# Nanobody variants against a bacterial TfoX/Sxy family protein

The target, a bacterial TfoX/Sxy family protein: MARDWLLEEMVREALGDTTGITEKAMFGGLCWLLDGHLLCAASQKGMMVRLGKGEDGWALAHPEIVTVTMGERTMPGWVRVPPGPSRDDDMLRRNLIDKAVTFVARLSSKPGLR

The starting nanobody, numbered sequentially along the chain: QWQLVESGGGLVQAGGSLRLSCTASGFKVSNYENGWYRQTAGNEREWVAMIDTDDNTFEADSVKGRFTISRDNAKNTVYLQMNSLKPEDTAVYYCAALDFKPFEESWGQGTPVTVSS

All structures here, and every gain, loss or tie, were computed rather than measured.

## 1. Positions 52 and 58

The predicted outcome of mutating binder aspartate 52 to glycine and phenylalanine 58 to isoleucine was a large loss of target engagement. In the starting CDR2, Asp52 hydrogen-bonded to target Trp78, while Phe58 nestled among target Phe27, Met48, Met70, Met75 and Trp78. The variant could not be placed reliably. Glycine has no side chain for that hydrogen bond and isoleucine lacks a broad aromatic face, so either could have hurt.

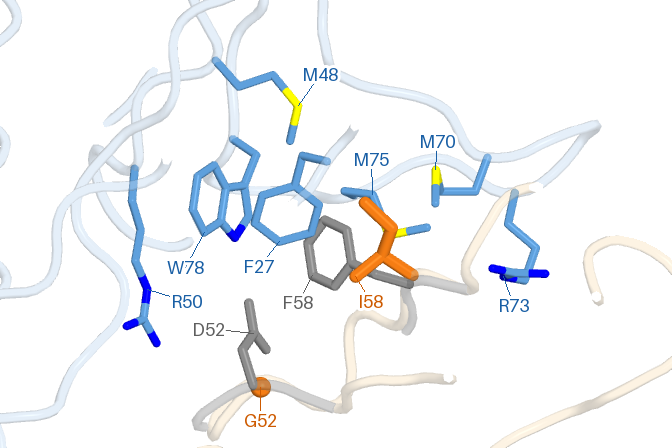
Aspartate 52 to glycine and phenylalanine 58 to isoleucine on the earlier pose, with old side chains gray, new ones orange, and target residues including Phe27 and Trp78 blue. Each close-up shows one of several predicted models, with close polar atoms joined by dashes; only those that persist from model to model count as bonds in the text.

## 2. Positions 58 and 59

For predicted binding, phenylalanine 58 to methionine with glutamate 59 to glutamine was very harmful. Binder Glu59 had formed a salt bridge with target Arg73, which neutral glutamine cannot do. Methionine is hydrophobic but flexible, and perhaps replaced the rigid ring poorly. No dependable complex emerged.

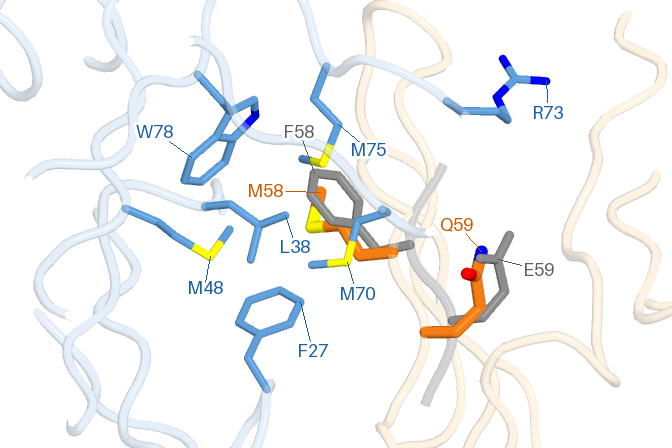
Phenylalanine 58 to methionine and glutamate 59 to glutamine, near target Met70, Arg73 and Trp78.

## 3. Positions 99 and 105

With aspartate 99 to phenylalanine and glutamate 105 to valine, the nanobody was predicted to rank far below the baseline as a binder. In CDR3, Asp99 had only grazed target Thr22 and Gly36, and Glu105 had no consistent partner. Those sparse contacts did not explain why the variant lacked a convincing binding mode.

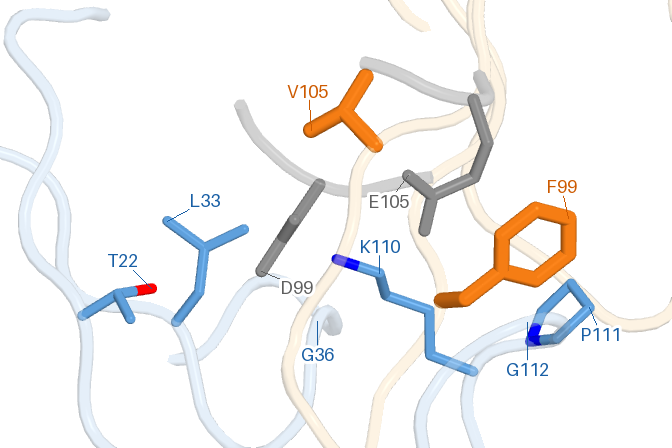
Aspartate 99 to phenylalanine and glutamate 105 to valine, overlaid on the earlier pose near target Thr22 and Gly36.

## 4. Positions 56 and 103

The computed result of asparagine 56 to phenylalanine plus phenylalanine 103 to aspartate was a large loss of engagement. Binder Asn56 had rested against target Met75, and binder Phe103 against target Leu113. The new placement was uncertain, but a ring at 56 might have crowded CDR2, and a carboxylate is a poor partner for leucine.

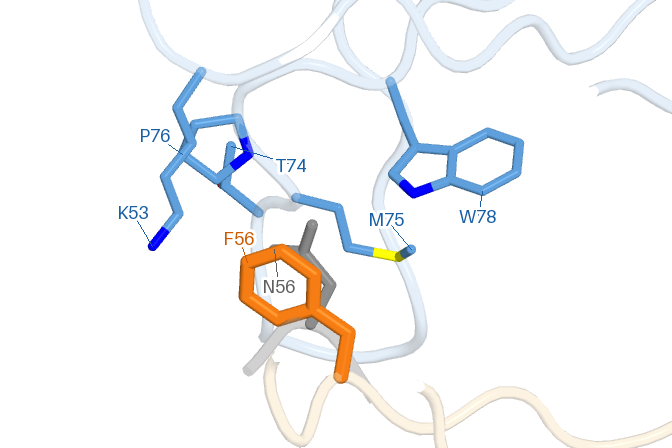
Asparagine 56 to phenylalanine, beside target Met75, Pro76 and Trp78.

## 5. Positions 32 and 99

For modelled binding, tyrosine 32 to phenylalanine with aspartate 99 to histidine was beneficial. In CDR1, Tyr32 had leaned on target Lys110, whereas Phe32 had no steady contact. His99 brushed target Asp35 and Gly36, and binder Glu105 gained a salt bridge to target Lys24. Removing a negative charge near Asp35 plausibly helped, although neither mutation was tested alone. Both entered the baseline.

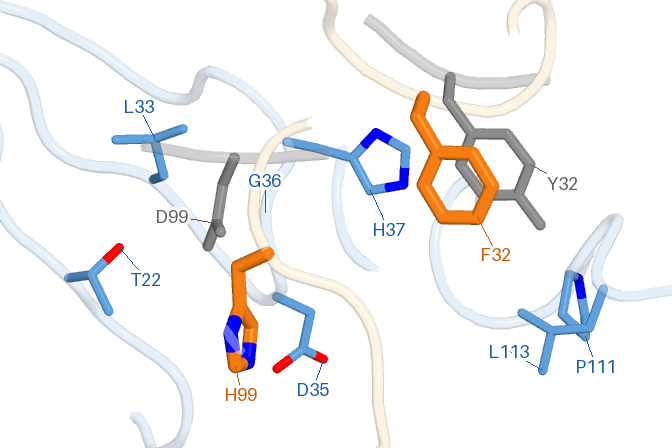
Tyrosine 32 to phenylalanine and aspartate 99 to histidine, with target Asp35, Gly36 and His37.

## 6. Positions 57 and 58

With threonine 57 to alanine and phenylalanine 58 to valine, predicted binding fell far below the baseline. Binder Thr57 had hydrogen-bonded to target Arg73 through both backbone and side chain, and alanine lacks the hydroxyl. Valine was probably too small to span the methionine-rich patch that Phe58 had covered. The variant had no trustworthy pose.

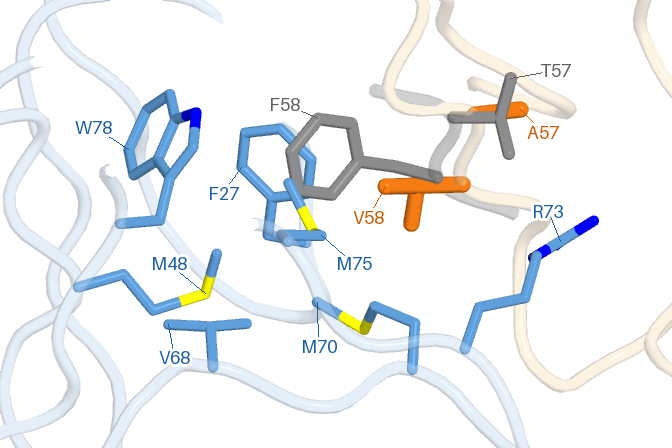
Threonine 57 to alanine and phenylalanine 58 to valine, near target Met70, Arg73 and Met75.

## 7. Positions 33 and 54

The predicted outcome of glutamate 33 to asparagine and aspartate 54 to tyrosine was a severe loss of engagement. Both binder acids had formed salt bridges with target Arg50. Glu33 had also hydrogen-bonded to target His37 and lain against His37 and Leu38. No reliable complex was found, possibly because Arg50 had lost these charge partners together.

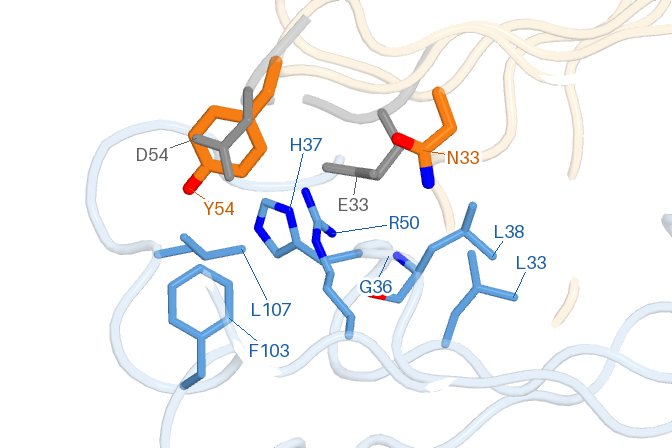
Glutamate 33 to asparagine and aspartate 54 to tyrosine, around target His37, Leu38 and Arg50.

## 8. Positions 33 and 99

For computed binding, glutamate 33 to isoleucine with histidine 99 to asparagine was very damaging, leaving the binder's placement unresolved. Isoleucine cannot reproduce the polar bonds from Glu33 to target His37 and Arg50. Binder His99 had made only glancing contacts, so position 33 was the likelier cause, though this pair could not establish that.

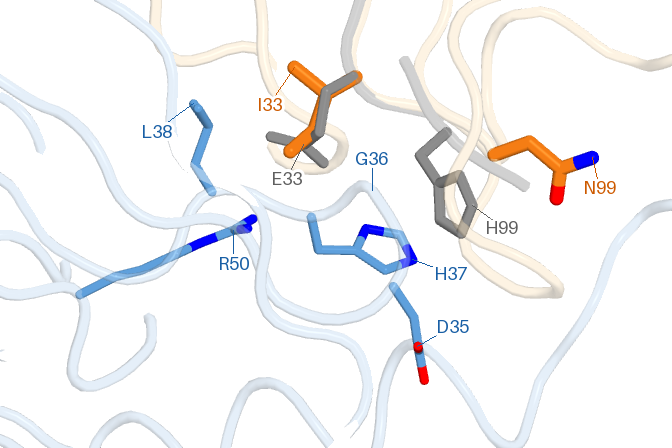
Glutamate 33 to isoleucine and histidine 99 to asparagine, overlaid on the earlier pose near target Asp35, His37 and Arg50.

## 9. Positions 28 and 32

With lysine 28 to histidine and phenylalanine 32 to tyrosine, the nanobody ranked alongside the baseline in predicted binding. His28 settled against target Leu113, where Lys28 had only skimmed Gly112 and Arg114. Tyr32 lightly touched target His37 and Gly112, while binder Asp54 lost its bridge to target Arg50. These CDR1 positions seemed tolerant, and neither mutation was kept.

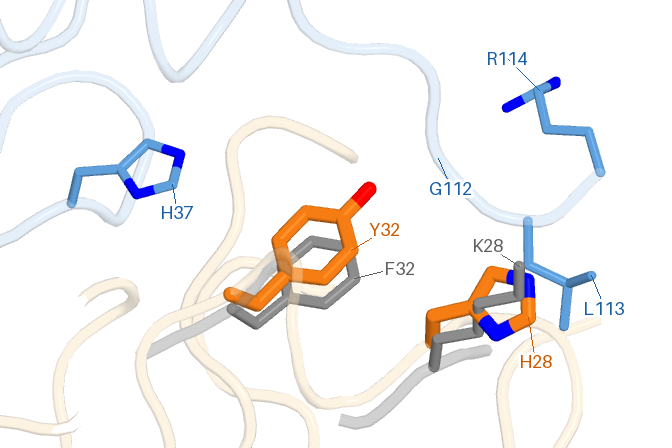
Lysine 28 to histidine and phenylalanine 32 to tyrosine, beside target His37, Gly112 and Leu113.

## 10. Position 57

The modelled outcome of threonine 57 to alanine alone was essentially no change in engagement. The side-chain hydrogen bond to target Arg73 disappeared, as did packing between binder Trp2 and target Leu113, but the backbone bond to Arg73 survived. The hydroxyl thus looked dispensable, pointing to valine 58 as the problem in variant 6. The baseline was left unchanged.

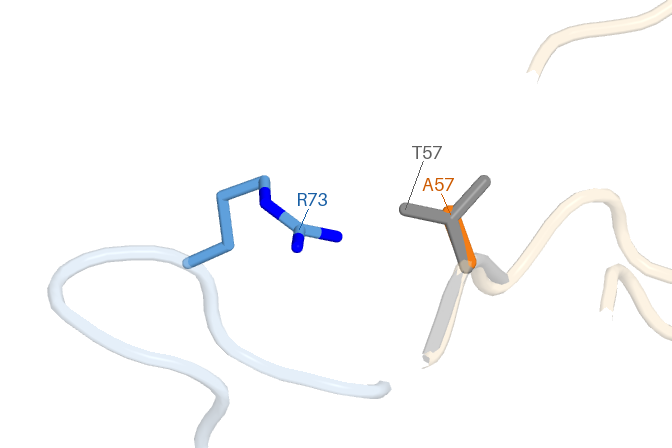
Threonine 57 to alanine, next to target Arg73.

## 11. Positions 26 and 58

For predicted binding, glycine 26 to glutamate with phenylalanine 58 to leucine was very harmful, and no credible pose resulted. Binder Gly26 had scarcely reached target Leu113, whereas Phe58 had sat within the target's hydrophobic patch. Even leucine may have been an inadequate substitute for the ring, although replacing glycine could also have strained CDR1.

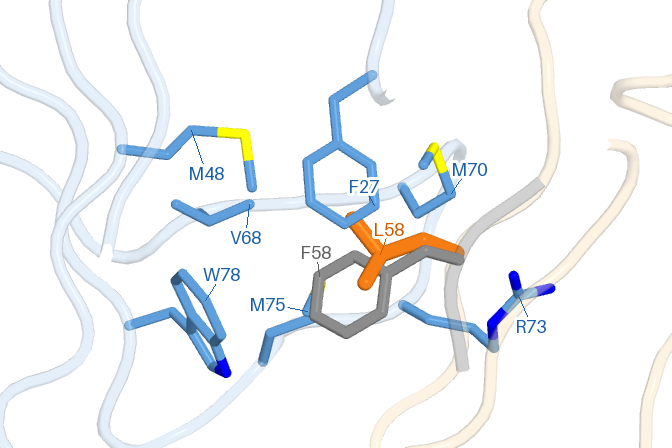
Phenylalanine 58 to leucine, among target Phe27, Met48, Met70, Met75 and Trp78.

## 12. Position 100

With phenylalanine 100 to glycine, the nanobody was predicted to rank above the baseline as a binder. Phe100 had made only marginal contact with target Leu113, but Gly100 formed a backbone-to-backbone hydrogen bond with target Asp35. Binder Lys101 now also met Asp35, and binder Phe103 met target Thr22 and Gly36, though binder Trp2 left Leu113. Glycine's conformational freedom probably let CDR3 approach this target loop more closely. The mutation was carried forward.

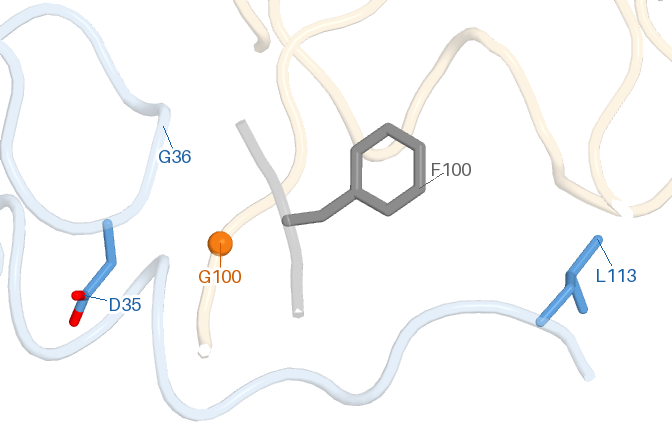
Phenylalanine 100 to glycine, with target Asp35, Gly36 and Leu113.

## 13. Positions 57 and 105

The computed outcome of threonine 57 to alanine with glutamate 105 to aspartate was improved engagement. Ala57 kept the backbone bond to target Arg73, and Asp105 kept the salt bridge to target Lys24. Binder Leu98 gained packing against Lys24, while the recent contacts of binder Lys101 and Phe103 disappeared. Since alanine 57 had been neutral on an earlier baseline, the shorter acid may have helped by repositioning CDR3, but it was not tested alone. Both mutations were kept.

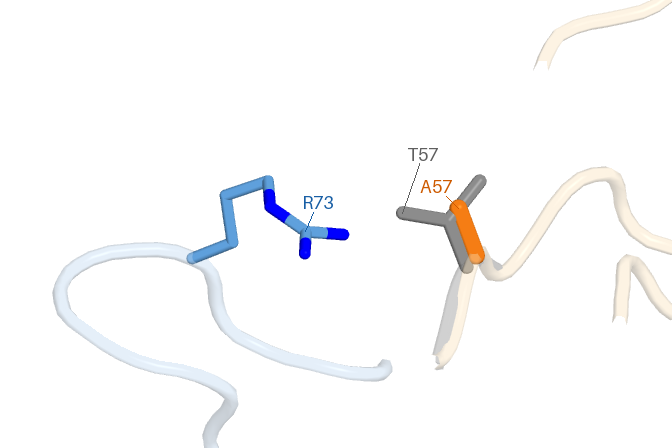
Threonine 57 to alanine, shown with target Arg73.

## 14. Positions 52 and 56

For modelled binding, aspartate 52 to glutamate with asparagine 56 to aspartate was strongly detrimental. Glu52 retained the salt bridge to target Arg50 and the hydrogen bond to target Trp78, but no longer packed against Arg50. Asp56 traded contacts with target Met75 and the Pro76 backbone for a bridge to target Lys53. Binder Asp54 also switched from Arg50 to Lys53, and binder Thr53 lost its hydrogen bond to Arg50. Extra length and charge apparently disrupted a closely fitted network.

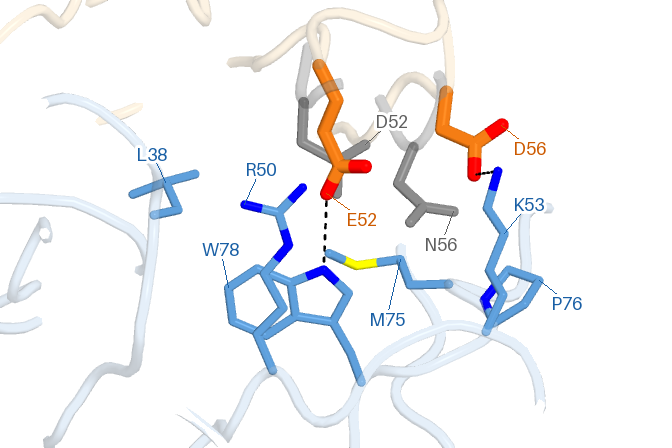
Aspartate 52 to glutamate and asparagine 56 to aspartate, near target Arg50, Lys53 and Trp78.

## 15. Position 98

With leucine 98 to phenylalanine, expected binding stayed about level with the baseline. The ring preserved leucine's contacts with target Lys24 and Gly36 and also reached target Leu33. Leucine seemingly supplied enough hydrophobic surface at this CDR3 position, and it was retained.

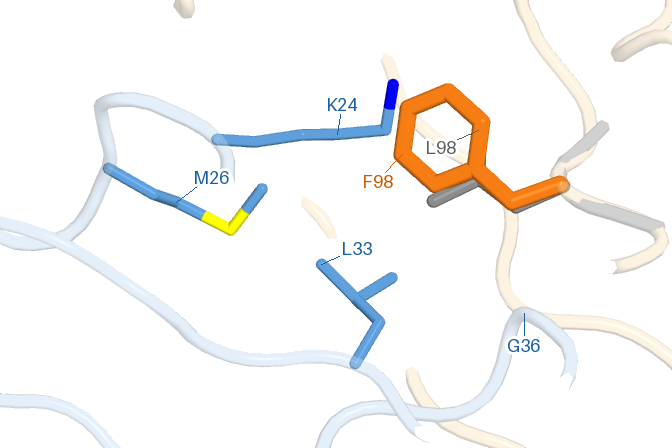
Leucine 98 to phenylalanine, beside target Lys24, Leu33 and Gly36.

## 16. Positions 57 and 58

The predicted result of alanine 57 to threonine and phenylalanine 58 to glycine was a large loss of engagement. Thr57 restored the side-chain bond to target Arg73, but Gly58 merely grazed target Met70 and Arg73, and binder Glu33 lost its bond to the target Leu38 backbone. New packing of binder Phe32 on target Leu113 and binder Met50 on target Phe27 did not compensate. Vacating the hydrophobic patch was the most plausible cause.

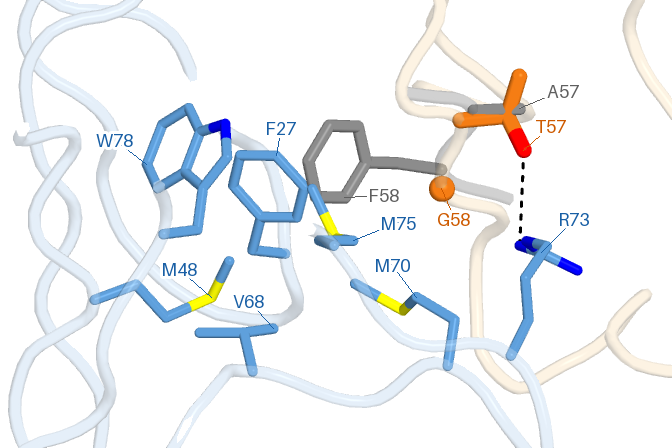
Alanine 57 to threonine and phenylalanine 58 to glycine, near target Phe27, Met70 and Arg73.

## 17. Positions 50 and 99

For computed binding, methionine 50 to threonine with histidine 99 to phenylalanine was very harmful, with no well-defined complex. Binder Met50 had lain against target Met26 and Leu38, which short, polar threonine would struggle to reach. Phenylalanine may also have suited the area around target Asp35 poorly. It had appeared in variant 3 as well, but neither variant isolated it.

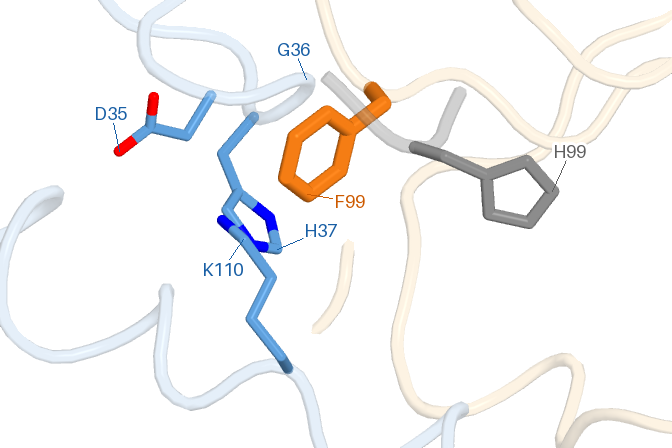
Histidine 99 to phenylalanine, overlaid on the earlier pose near target Asp35 and Gly36.

## 18. Position 53

With threonine 53 to glutamate, the nanobody ranked below the baseline in predicted binding. Glu53 replaced a hydrogen bond to target Arg50 with a salt bridge and also bonded to target His37. However, binder Glu33 lost its hydrogen bond to His37, and binder Asp54 its bridge to Arg50. Although binder Phe32 gained contact with target Leu113, the new acid seemed mainly to compete with its neighbours, and it was dropped.

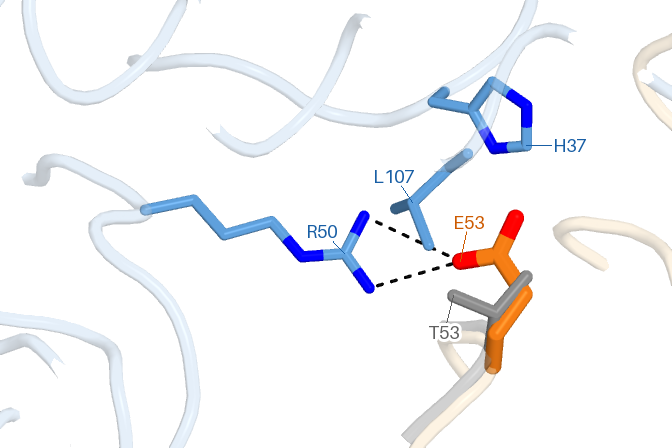
Threonine 53 to glutamate, with target His37, Arg50 and Leu107.

## The best design and what the predictions favored

Variant 13 was the best overall, with predicted binding far better than the start. It carried tyrosine 32 to phenylalanine, threonine 57 to alanine, aspartate 99 to histidine, phenylalanine 100 to glycine and glutamate 105 to aspartate.

Its sequence: QWQLVESGGGLVQAGGSLRLSCTASGFKVSNFENGWYRQTAGNEREWVAMIDTDDNAFEADSVKGRFTISRDNAKNTVYLQMNSLKPEDTAVYYCAALHGKPFEDSWGQGTPVTVSS

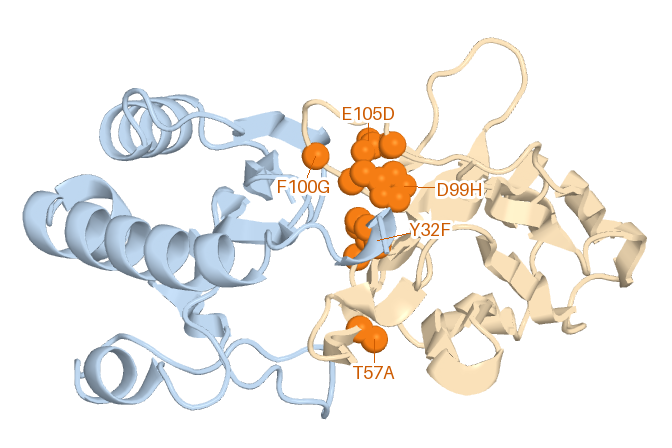
The final complex, with the target pale blue, the binder pale orange and side chains that differ from the start as orange spheres.

The predictions favored a hydrophobic anchor: binder Phe58 in the target's patch of methionines and aromatic rings, with framework Trp47 against target Met26 and Phe27, and binder Met50 against target Met26 and Leu38. Beside it, they favored a polar network around target Arg50, built from binder acids at 33, 52 and 54 and a small, neutral Thr53. Binder Asn56 met target Met75 and Pro76, while target Arg73 took an acid at binder position 59 and needed only the backbone at 57.

In CDR3, the preferred combination was a hydrophobic residue at 98, histidine at 99, glycine at 100 and a short acid at 105 facing target Lys24.

The predictions argued against replacing binder Phe58 or Glu33, since every variant that did so fared far worse, though always with a second mutation. They also disfavored crowding more acid into CDR2, where new salt bridges came at the expense of existing bonds to target Arg50.